# Design review: a nanobody against an HMA domain-containing protein

The target was an HMA domain-containing protein from Pseudomonadota.

Target sequence: MQRYKIEDMTCGHCASTVERAIRGVDPTAAIKVDLGTKEVSVETATNRAAIAEALDAAGYKSLPL

Starting nanobody, numbered sequentially along the chain: QVQLQESGGGLVQPGGSLRLSCAASGFTFSKYFMSWVRQAPGEGREWVSDINTDGTNRYYADSVKGRFTIARDNVKNTLYLLMDSLKSDDTAVYYCARFAYPDAKGGDEDYWGQGTQVTVSS

This is the structural model for those sequences.
Amino acid sequence: MQRYKIEDMTCGHCASTVERAIRGVDPTAAIKVDLGTKEVSVETATNRAAIAEALDAAGYKSLPL
Amino acid sequence: QVQLQESGGGLVQPGGSLRLSCAASGFTFSKYFMSWVRQAPGEGREWVSDINTDGTNRYYADSVKGRFTIARDNVKNTLYLLMDSLKSDDTAVYYCARFAYPDAKGGDEDYWGQGTQVTVSS
């Protein structure tokens, strides 16, 4: 389980965009978004650097937790 | 050729319900996130809801959360919006849209339907 804080994830459309970016790297990932805390949880075999790069490419800076 | 065709709109009284449908063709529907967006008279477009590829995650604007349900049928290549507890300010043209990656930041829908009119009035 990987967790990330994403301060710019402020609305539901932002949340779906974050999920889409992660699925671009791992189509099989299990993804849960919490807009109240601005956190995303990812079950994936993909390393943290690749996930963070995908989020950054989509315009979302992330802080691994 | 990508085609999206909405249907199911109409006139309904406040508190009523409607189900919108969007028939998709010309692409592999199950590989794409899908969206509903609405536009009220004299206003800009307002995002309503997104759904991921298999429907396991669904996202809603605060204005519709708890009243609207997005769903999809990947066998029939159809997107749905189930609208309950309708209010007059839900009156709008509702568009089905396909979600594109990687231009997700703010212009991330790449194909749109013609829209279906929903009118909530007594």

All structures and outcomes described here were predicted by computation, and none was measured.

## F33E/N52H/N57V

In the starting design, the first reference, binder F33 in CDR1 lay against target E19, R20 and R23. In CDR2, N52 and N57 both hydrogen-bonded to target E19, and N57 also to the target's I31 backbone. Predictions for F33E/N52H/N57V suggested much poorer binding.

The variant could not be placed reliably on the target. Losing an aromatic face and both amides around target E19 was a plausible cause, though no substitution was isolated.

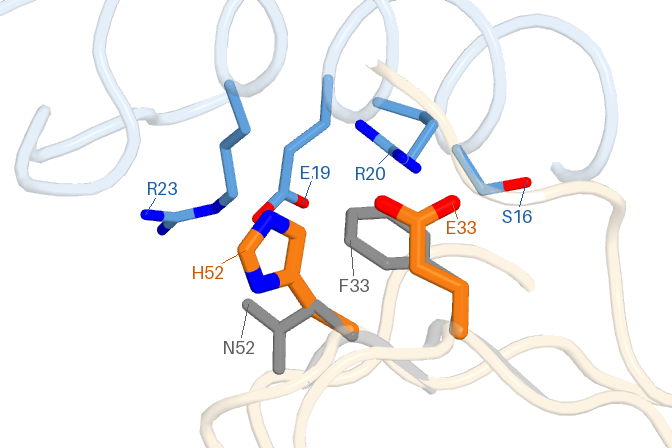
F33E and N52H overlaid on the reference pose near target S16, E19, R20 and R23, with old side chains gray, new ones orange and target residues blue. The close-ups each come from a single predicted structure, whose polar contacts are dashed; the text follows the consensus of the predictions, so the two can differ.

## F33K/D50T/N57H

This variant replaced binder F33 and N57 along with CDR2's D50, which hydrogen-bonded to target H13 and S16. Through these substitutions, predicted affinity fell sharply.

No dependable binding geometry emerged. Lysine may have been repelled by target R20 and R23, while threonine and histidine may have failed to reproduce the original hydrogen bonds.

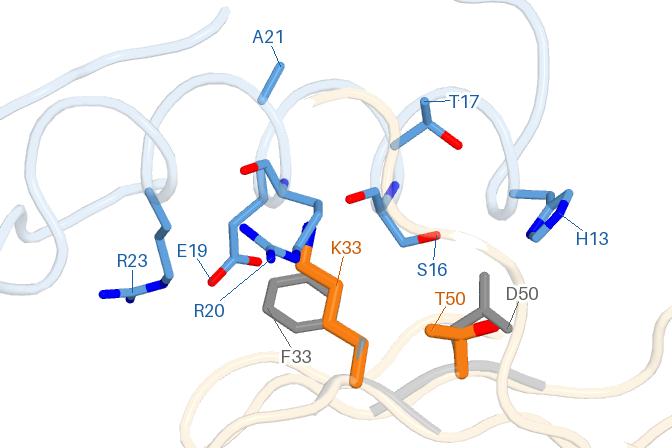
F33K and D50T overlaid on the reference pose near target H13, S16, E19, R20 and R23.

## F99P/A104P/E109Y

In the binder's CDR3, F99 rested on target H13 and R20, A104 had no consistent partner, and E109 grazed target H13. With F99P/A104P/E109Y, the binder was predicted to hold the target more firmly, and this variant became the reference.

P99 kept the contact with target R20, P104 brushed target A57 and A58, and Y109 still only grazed H13. Binder Y101 gained contact with target G24, and binder D103 formed a salt bridge with R20. Meanwhile, binder D50 lost its bond to H13, and binder Y59 left target V33. The prolines may have stiffened the loop in a useful shape, but the credit belonged to the set.

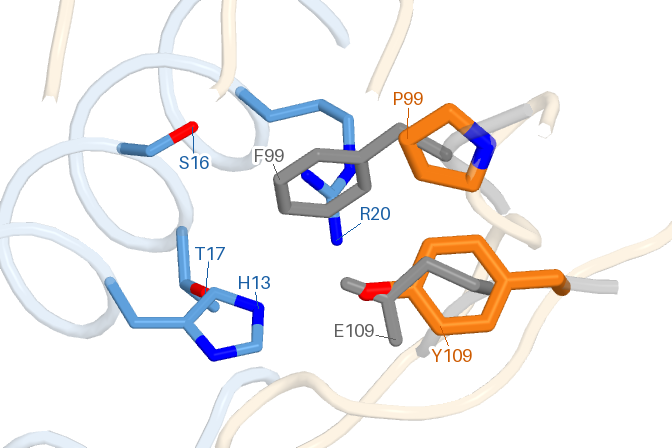
F99P and E109Y beside target H13, S16, T17 and R20.

## Y59R

Binder Y59, in CDR2, lay against A15 and S16 on the target helix and hydrogen-bonded to its E19. Taken on its own, Y59R appeared to strongly disfavor modelled binding.

The variant had no trustworthy pose. Although arginine could in principle pair with E19, a flexible charged chain probably could not replace a flat ring that both covered the helix and positioned a hydroxyl group.

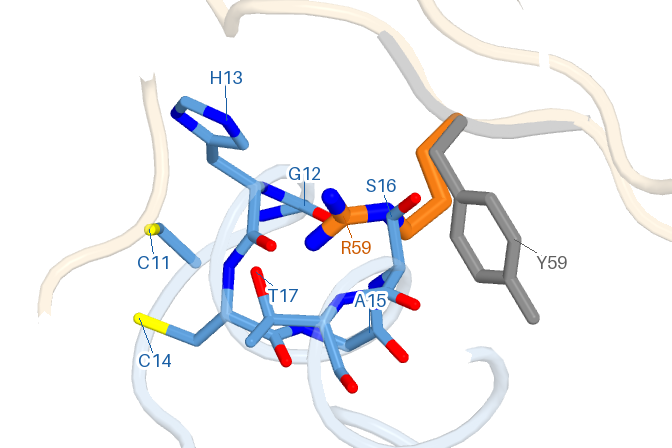
Y59R overlaid on the reference pose near target G12, H13, A15 and S16.

## F33D/K105F

Binder F33 still covered target E19, R20 and R23. K105, in CDR3, made a salt bridge with target D8, hydrogen-bonded to the backbone of target A58 and G59, and leaned on G59 and Y60. If tested, F33D/K105F would be expected to come out far behind the reference.

The new contacts were uncertain. Aspartate removed aromatic packing and could repel target E19, while phenylalanine could not keep the salt bridge. Either might have explained the loss.

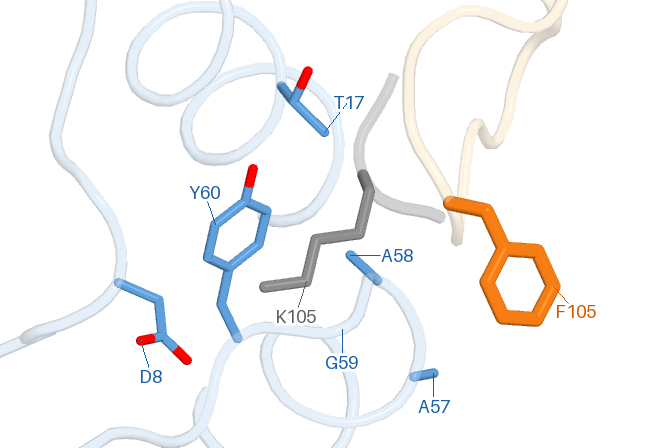
K105F beside target D8, A58, G59 and Y60.

## A100G

Binder A100, in CDR3, made only glancing contact with target R20. In the modelled complex, the A100G variant bound more favorably than the reference and replaced it.

The G100 backbone hydrogen-bonded to R20. Binder P102 settled against target R20 and A21, and binder P104 against target G59, while the binder's Y101 contact and D103 salt bridge disappeared. Removing the methyl group probably let the loop seat differently, a gain that outweighed losing a charge pair.

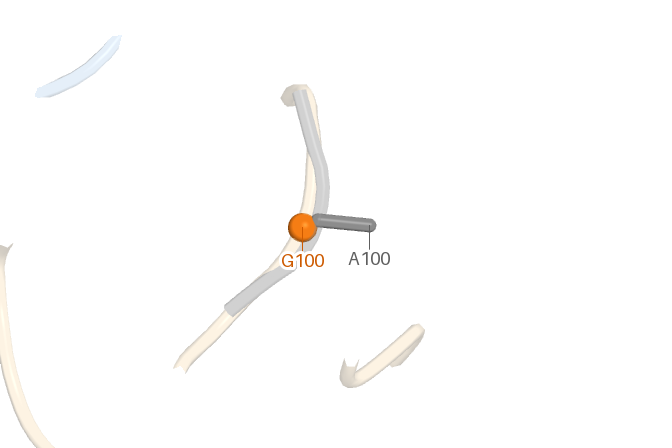
A100G, with no target residue near enough to be drawn.

## N57D/G107Q

Binder N57 linked target E19 and the I31 backbone through hydrogen bonds, while G107 in CDR3 skimmed target H13. The calculations for N57D/G107Q suggested poorer binding.

D57 still touched E19 but lost both bonds and brought like charges together. Q107 found no lasting partner. The contacts pointed to the aspartate as the likelier cause, although this pair could not establish it.

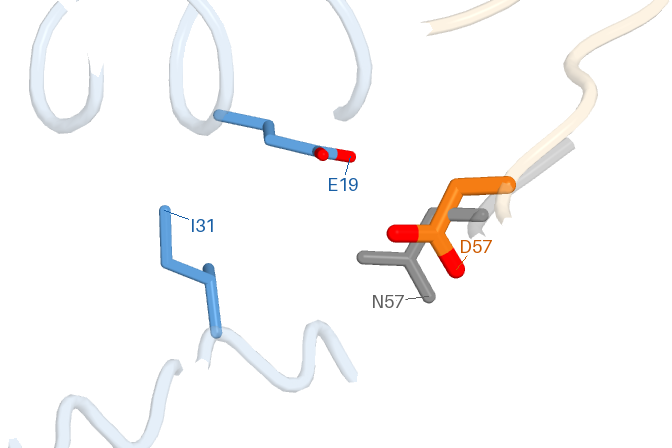
N57D beside target E19 and I31.

## D50W/D103M/P104W

Binder D50 hydrogen-bonded to target S16, D103 lightly touched target A57 and A58, and P104 sat against target G59. When the binder was modified through D50W/D103M/P104W, its computed affinity dropped steeply.

The complex could not be modelled with confidence. The tryptophans may have been too bulky for sites where small residues had lain close to the target, and W50 also gave up a polar partner for S16.

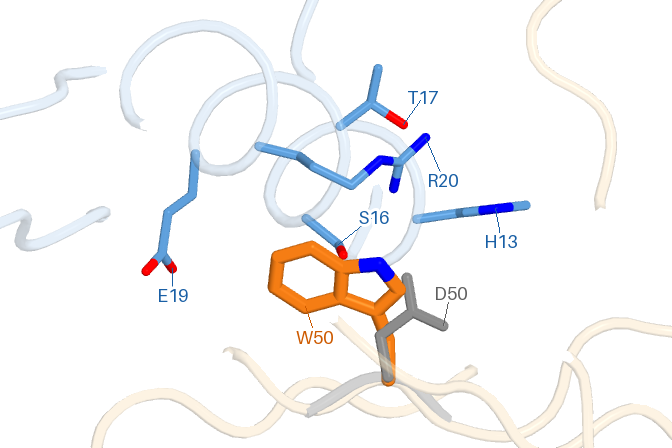
D50W overlaid on the reference pose near target H13, S16, T17, E19 and R20.

## K31R/D103A

Binder K31, in CDR1, had no persistent target contact, and D103 remained at the fringe of target A57 and A58. With K31R/D103A, the modelled binder held the target more firmly, and both substitutions were carried into the reference.

R31 likewise lacked a steady partner, and A103 only brushed target T17 and A58. However, the backbone of binder G106 gained a hydrogen bond to target R20. Removing the aspartate may have freed R20 to engage the loop backbone, though a contribution from R31 could not be excluded.

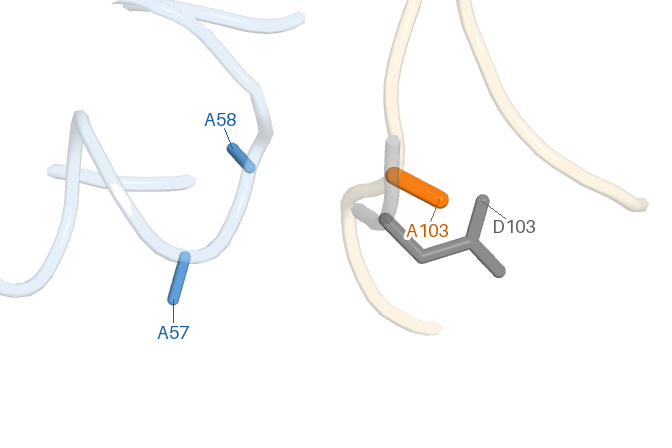
D103A beside target A57 and A58.

## G100A/P102A/A103Y

Binder G100 bonded to target R20 through its backbone, P102 rested on target R20 and A21, and A103 grazed target T17 and A58. Taken together, G100A/P102A/A103Y appeared to disfavor binding in the prediction.

The new residues made only faint contact, with target R20, A57 and A58 respectively. Binder G106 lost its bond to R20, and P104 left target G59. New packing of binder Y59 on target G12, and of binder Y101 on target R20 and G24, did not compensate. The loop had probably lost its close fit around the arginine.

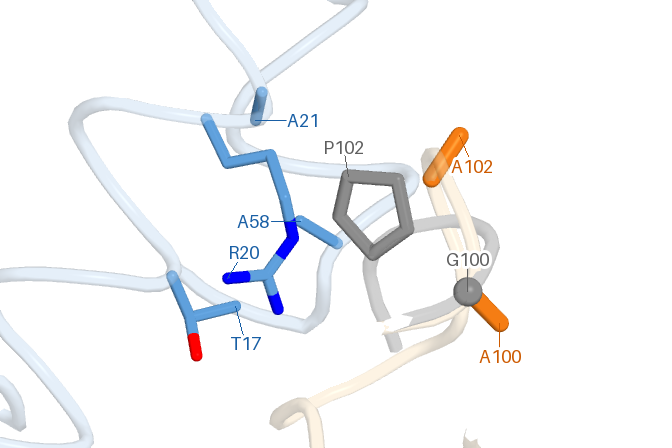
P102A and G100A beside target T17, R20, A21 and A58.

## D50Y/G100W/P104W

In the reference, binder D50 bonded to target S16, G100 bonded to target R20, and P104 lay against target A58 and G59. In a test, D50Y/G100W/P104W would be expected to trail the reference by a wide margin.

No reliable pose was obtained. Large aromatic groups at these close approaches plausibly prevented the binder from seating, but their individual effects were unresolved.

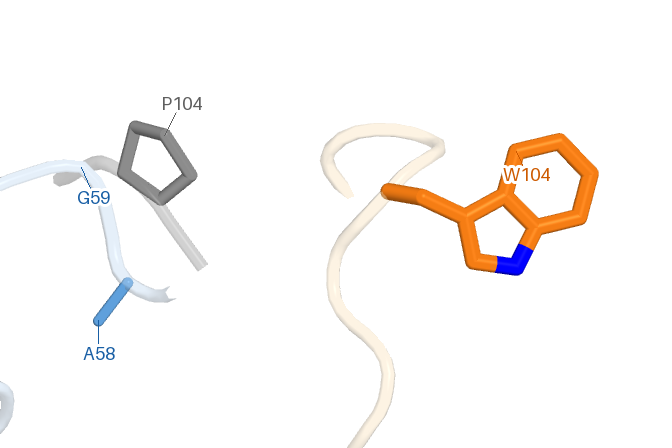
P104W overlaid on the reference pose near target A58 and G59.

## N57W/P102Y

Binder N57 held its hydrogen bonds to target E19 and I31, and P102 nestled against target R20 and A21. In simulations of the complex, the N57W/P102Y variant bound far less favorably than the reference.

Its placement was too uncertain to assign contacts. Tryptophan removed a compact amide, and tyrosine replaced proline's backbone constraint with bulk, so either could have disrupted the fit.

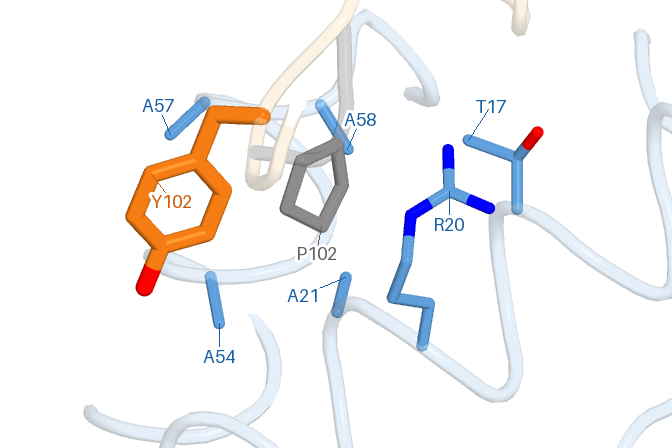
P102Y beside target T17, R20, A21, A54, A57 and A58.

## Y59W/P99L/G100A

Binder Y59 covered target A15 and S16 and bonded to E19, while binder P99 and G100 both engaged target R20. Evaluating Y59W/P99L/G100A suggested much poorer predicted binding.

The binder shifted on the target. W59 spread over target G12, A15, S16 and E19 but lacked the tyrosine's hydrogen bond. L99 still touched R20, and A100 kept the backbone bond, so that bond did not strictly require glycine.

Binder D50, Y101 and A103 gained contacts with target H13, G24 and R20 respectively. In exchange, binder N52 stopped packing against E19, N57 lost its bond to target I31, and P102 left target A21. The larger side chains probably displaced both CDR2 and CDR3 from a better arrangement.

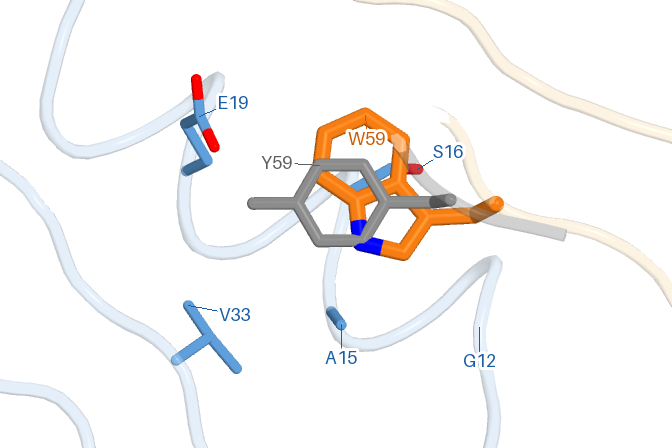
Y59W beside target G12, A15, S16, E19 and V33.

## N57D

This variant changed only binder N57, the amide bonded to target E19 and the I31 backbone. Through this single substitution, predicted affinity fell.

D57 again lost both hydrogen bonds and sat close to the negative E19, and binder N52 no longer packed against that glutamate. Aspartate matches asparagine in size but lacks its donor group, so charge and hydrogen bonding were the likely causes. The penalty did not require G107Q.

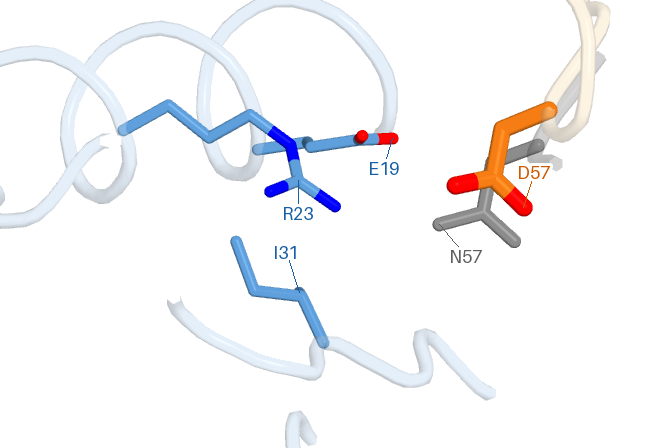
N57D beside target E19, R23 and I31.

## P99E

Binder P99 lay against target R20 near the start of CDR3. With P99E, the binder was predicted to hold the target far less firmly.

E99 kept that contact and added a salt bridge to R20, but the pose moved. Binder D50 bonded to target H13 and Y59 reached target G12, while binder P102, P104 and G106 lost their interactions with target A21, G59 and R20 respectively. The new charge pair apparently could not repay the loss of the loop shape that proline supported.

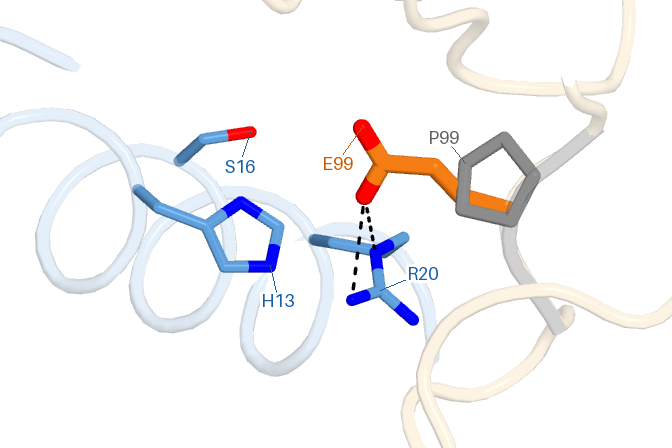
P99E beside target H13, S16 and R20.

## D50L/P99A/Y109I

Binder D50 bonded to target S16, P99 contacted target R20, and Y109 only skimmed target H13. Taken as a set, D50L/P99A/Y109I appeared to weigh heavily against computed binding.

No convincing pose emerged. Leucine's side chain could not hydrogen-bond to S16, and alanine may have loosened CDR3. Both seemed likelier causes than the peripheral Y109I, though none was tried alone.

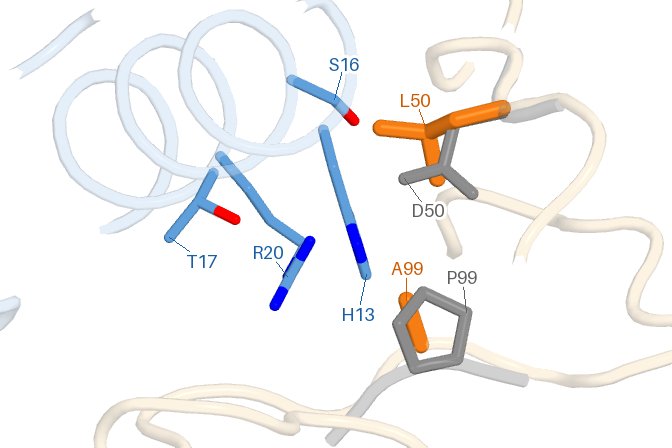
D50L and P99A overlaid on the reference pose near target H13, S16, T17 and R20.

## N57K/P102M/A103M

Binder N57 bridged target E19 and I31, P102 rested on target R20 and A21, and A103 brushed target T17 and A58. If tested, N57K/P102M/A103M would be expected to finish far behind the reference.

K57 kept the I31 backbone bond and touched E19, but formed neither a hydrogen bond nor a salt bridge with the glutamate. Neither methionine held a steady contact. Binder N52 and P104 lost packing against target E19 and G59, and G106 lost its bond to R20, although binder K105 gained contacts with target A58 and G59. A rearranged CDR3 and a looser fit around E19 may both have contributed.

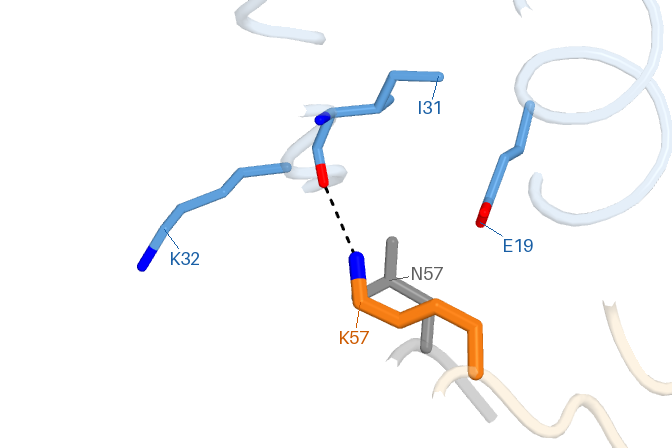
N57K beside target E19, I31 and K32.

## The final design and what the target favored

The best design carried K31R/F99P/A100G/D103A/A104P/E109Y. It was predicted to bind far better than the starting nanobody, with a confidently modelled interface.

Final sequence: QVQLQESGGGLVQPGGSLRLSCAASGFTFSRYFMSWVRQAPGEGREWVSDINTDGTNRYYADSVKGRFTIARDNVKNTLYLLMDSLKSDDTAVYYCARPGYPAPKGGDYDYWGQGTQVTVSS

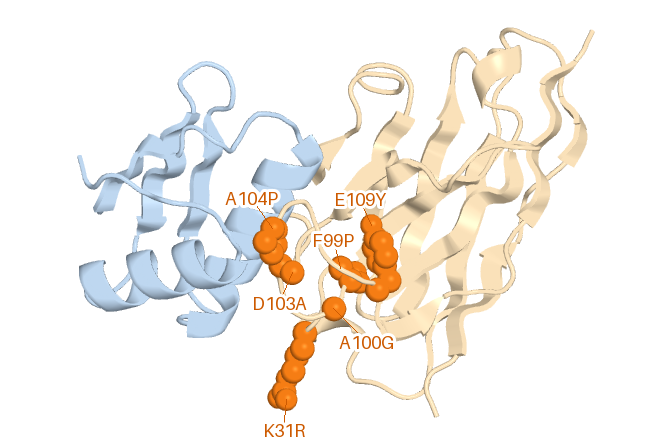
The final complex, with the target pale blue, the binder pale orange and side chains that differ from the start as orange spheres.

The predictions favored a binder that covered the target helix from G12 to R23, centered on E19 and R20. Target E19 was best served by neutral hydrogen-bond donors: binder N52, N57 and Y59. Single substitutions supported keeping the amide at 57 and the tyrosine at 59. The binder's aromatic F33 and small, polar D50 also appeared worth keeping, although they were changed only in combinations. Framework W47 covered target G12 and H13 and was never varied.

Around target R20, the predictions favored a CDR3 shaped by prolines and small residues. Binder P99 and P102 supplied packing, the G100 and G106 backbones supplied hydrogen bonds, and A103 stayed at the margin. Binder P104 and the K105 backbone extended the interface to target A58, G59 and Y60. The contacts gave no clear role to binder R31 or Y109.

The predictions disfavored an acid at binder position 57 or 99 and arginine at 59, as well as combinations that put a charge at 33 or bulk at 50, 100, 102 or 104. Offering an opposite charge to target E19 or R20 did not by itself help. The modelled interface favored preserving the donors around the glutamate and the loop's fit around the arginine.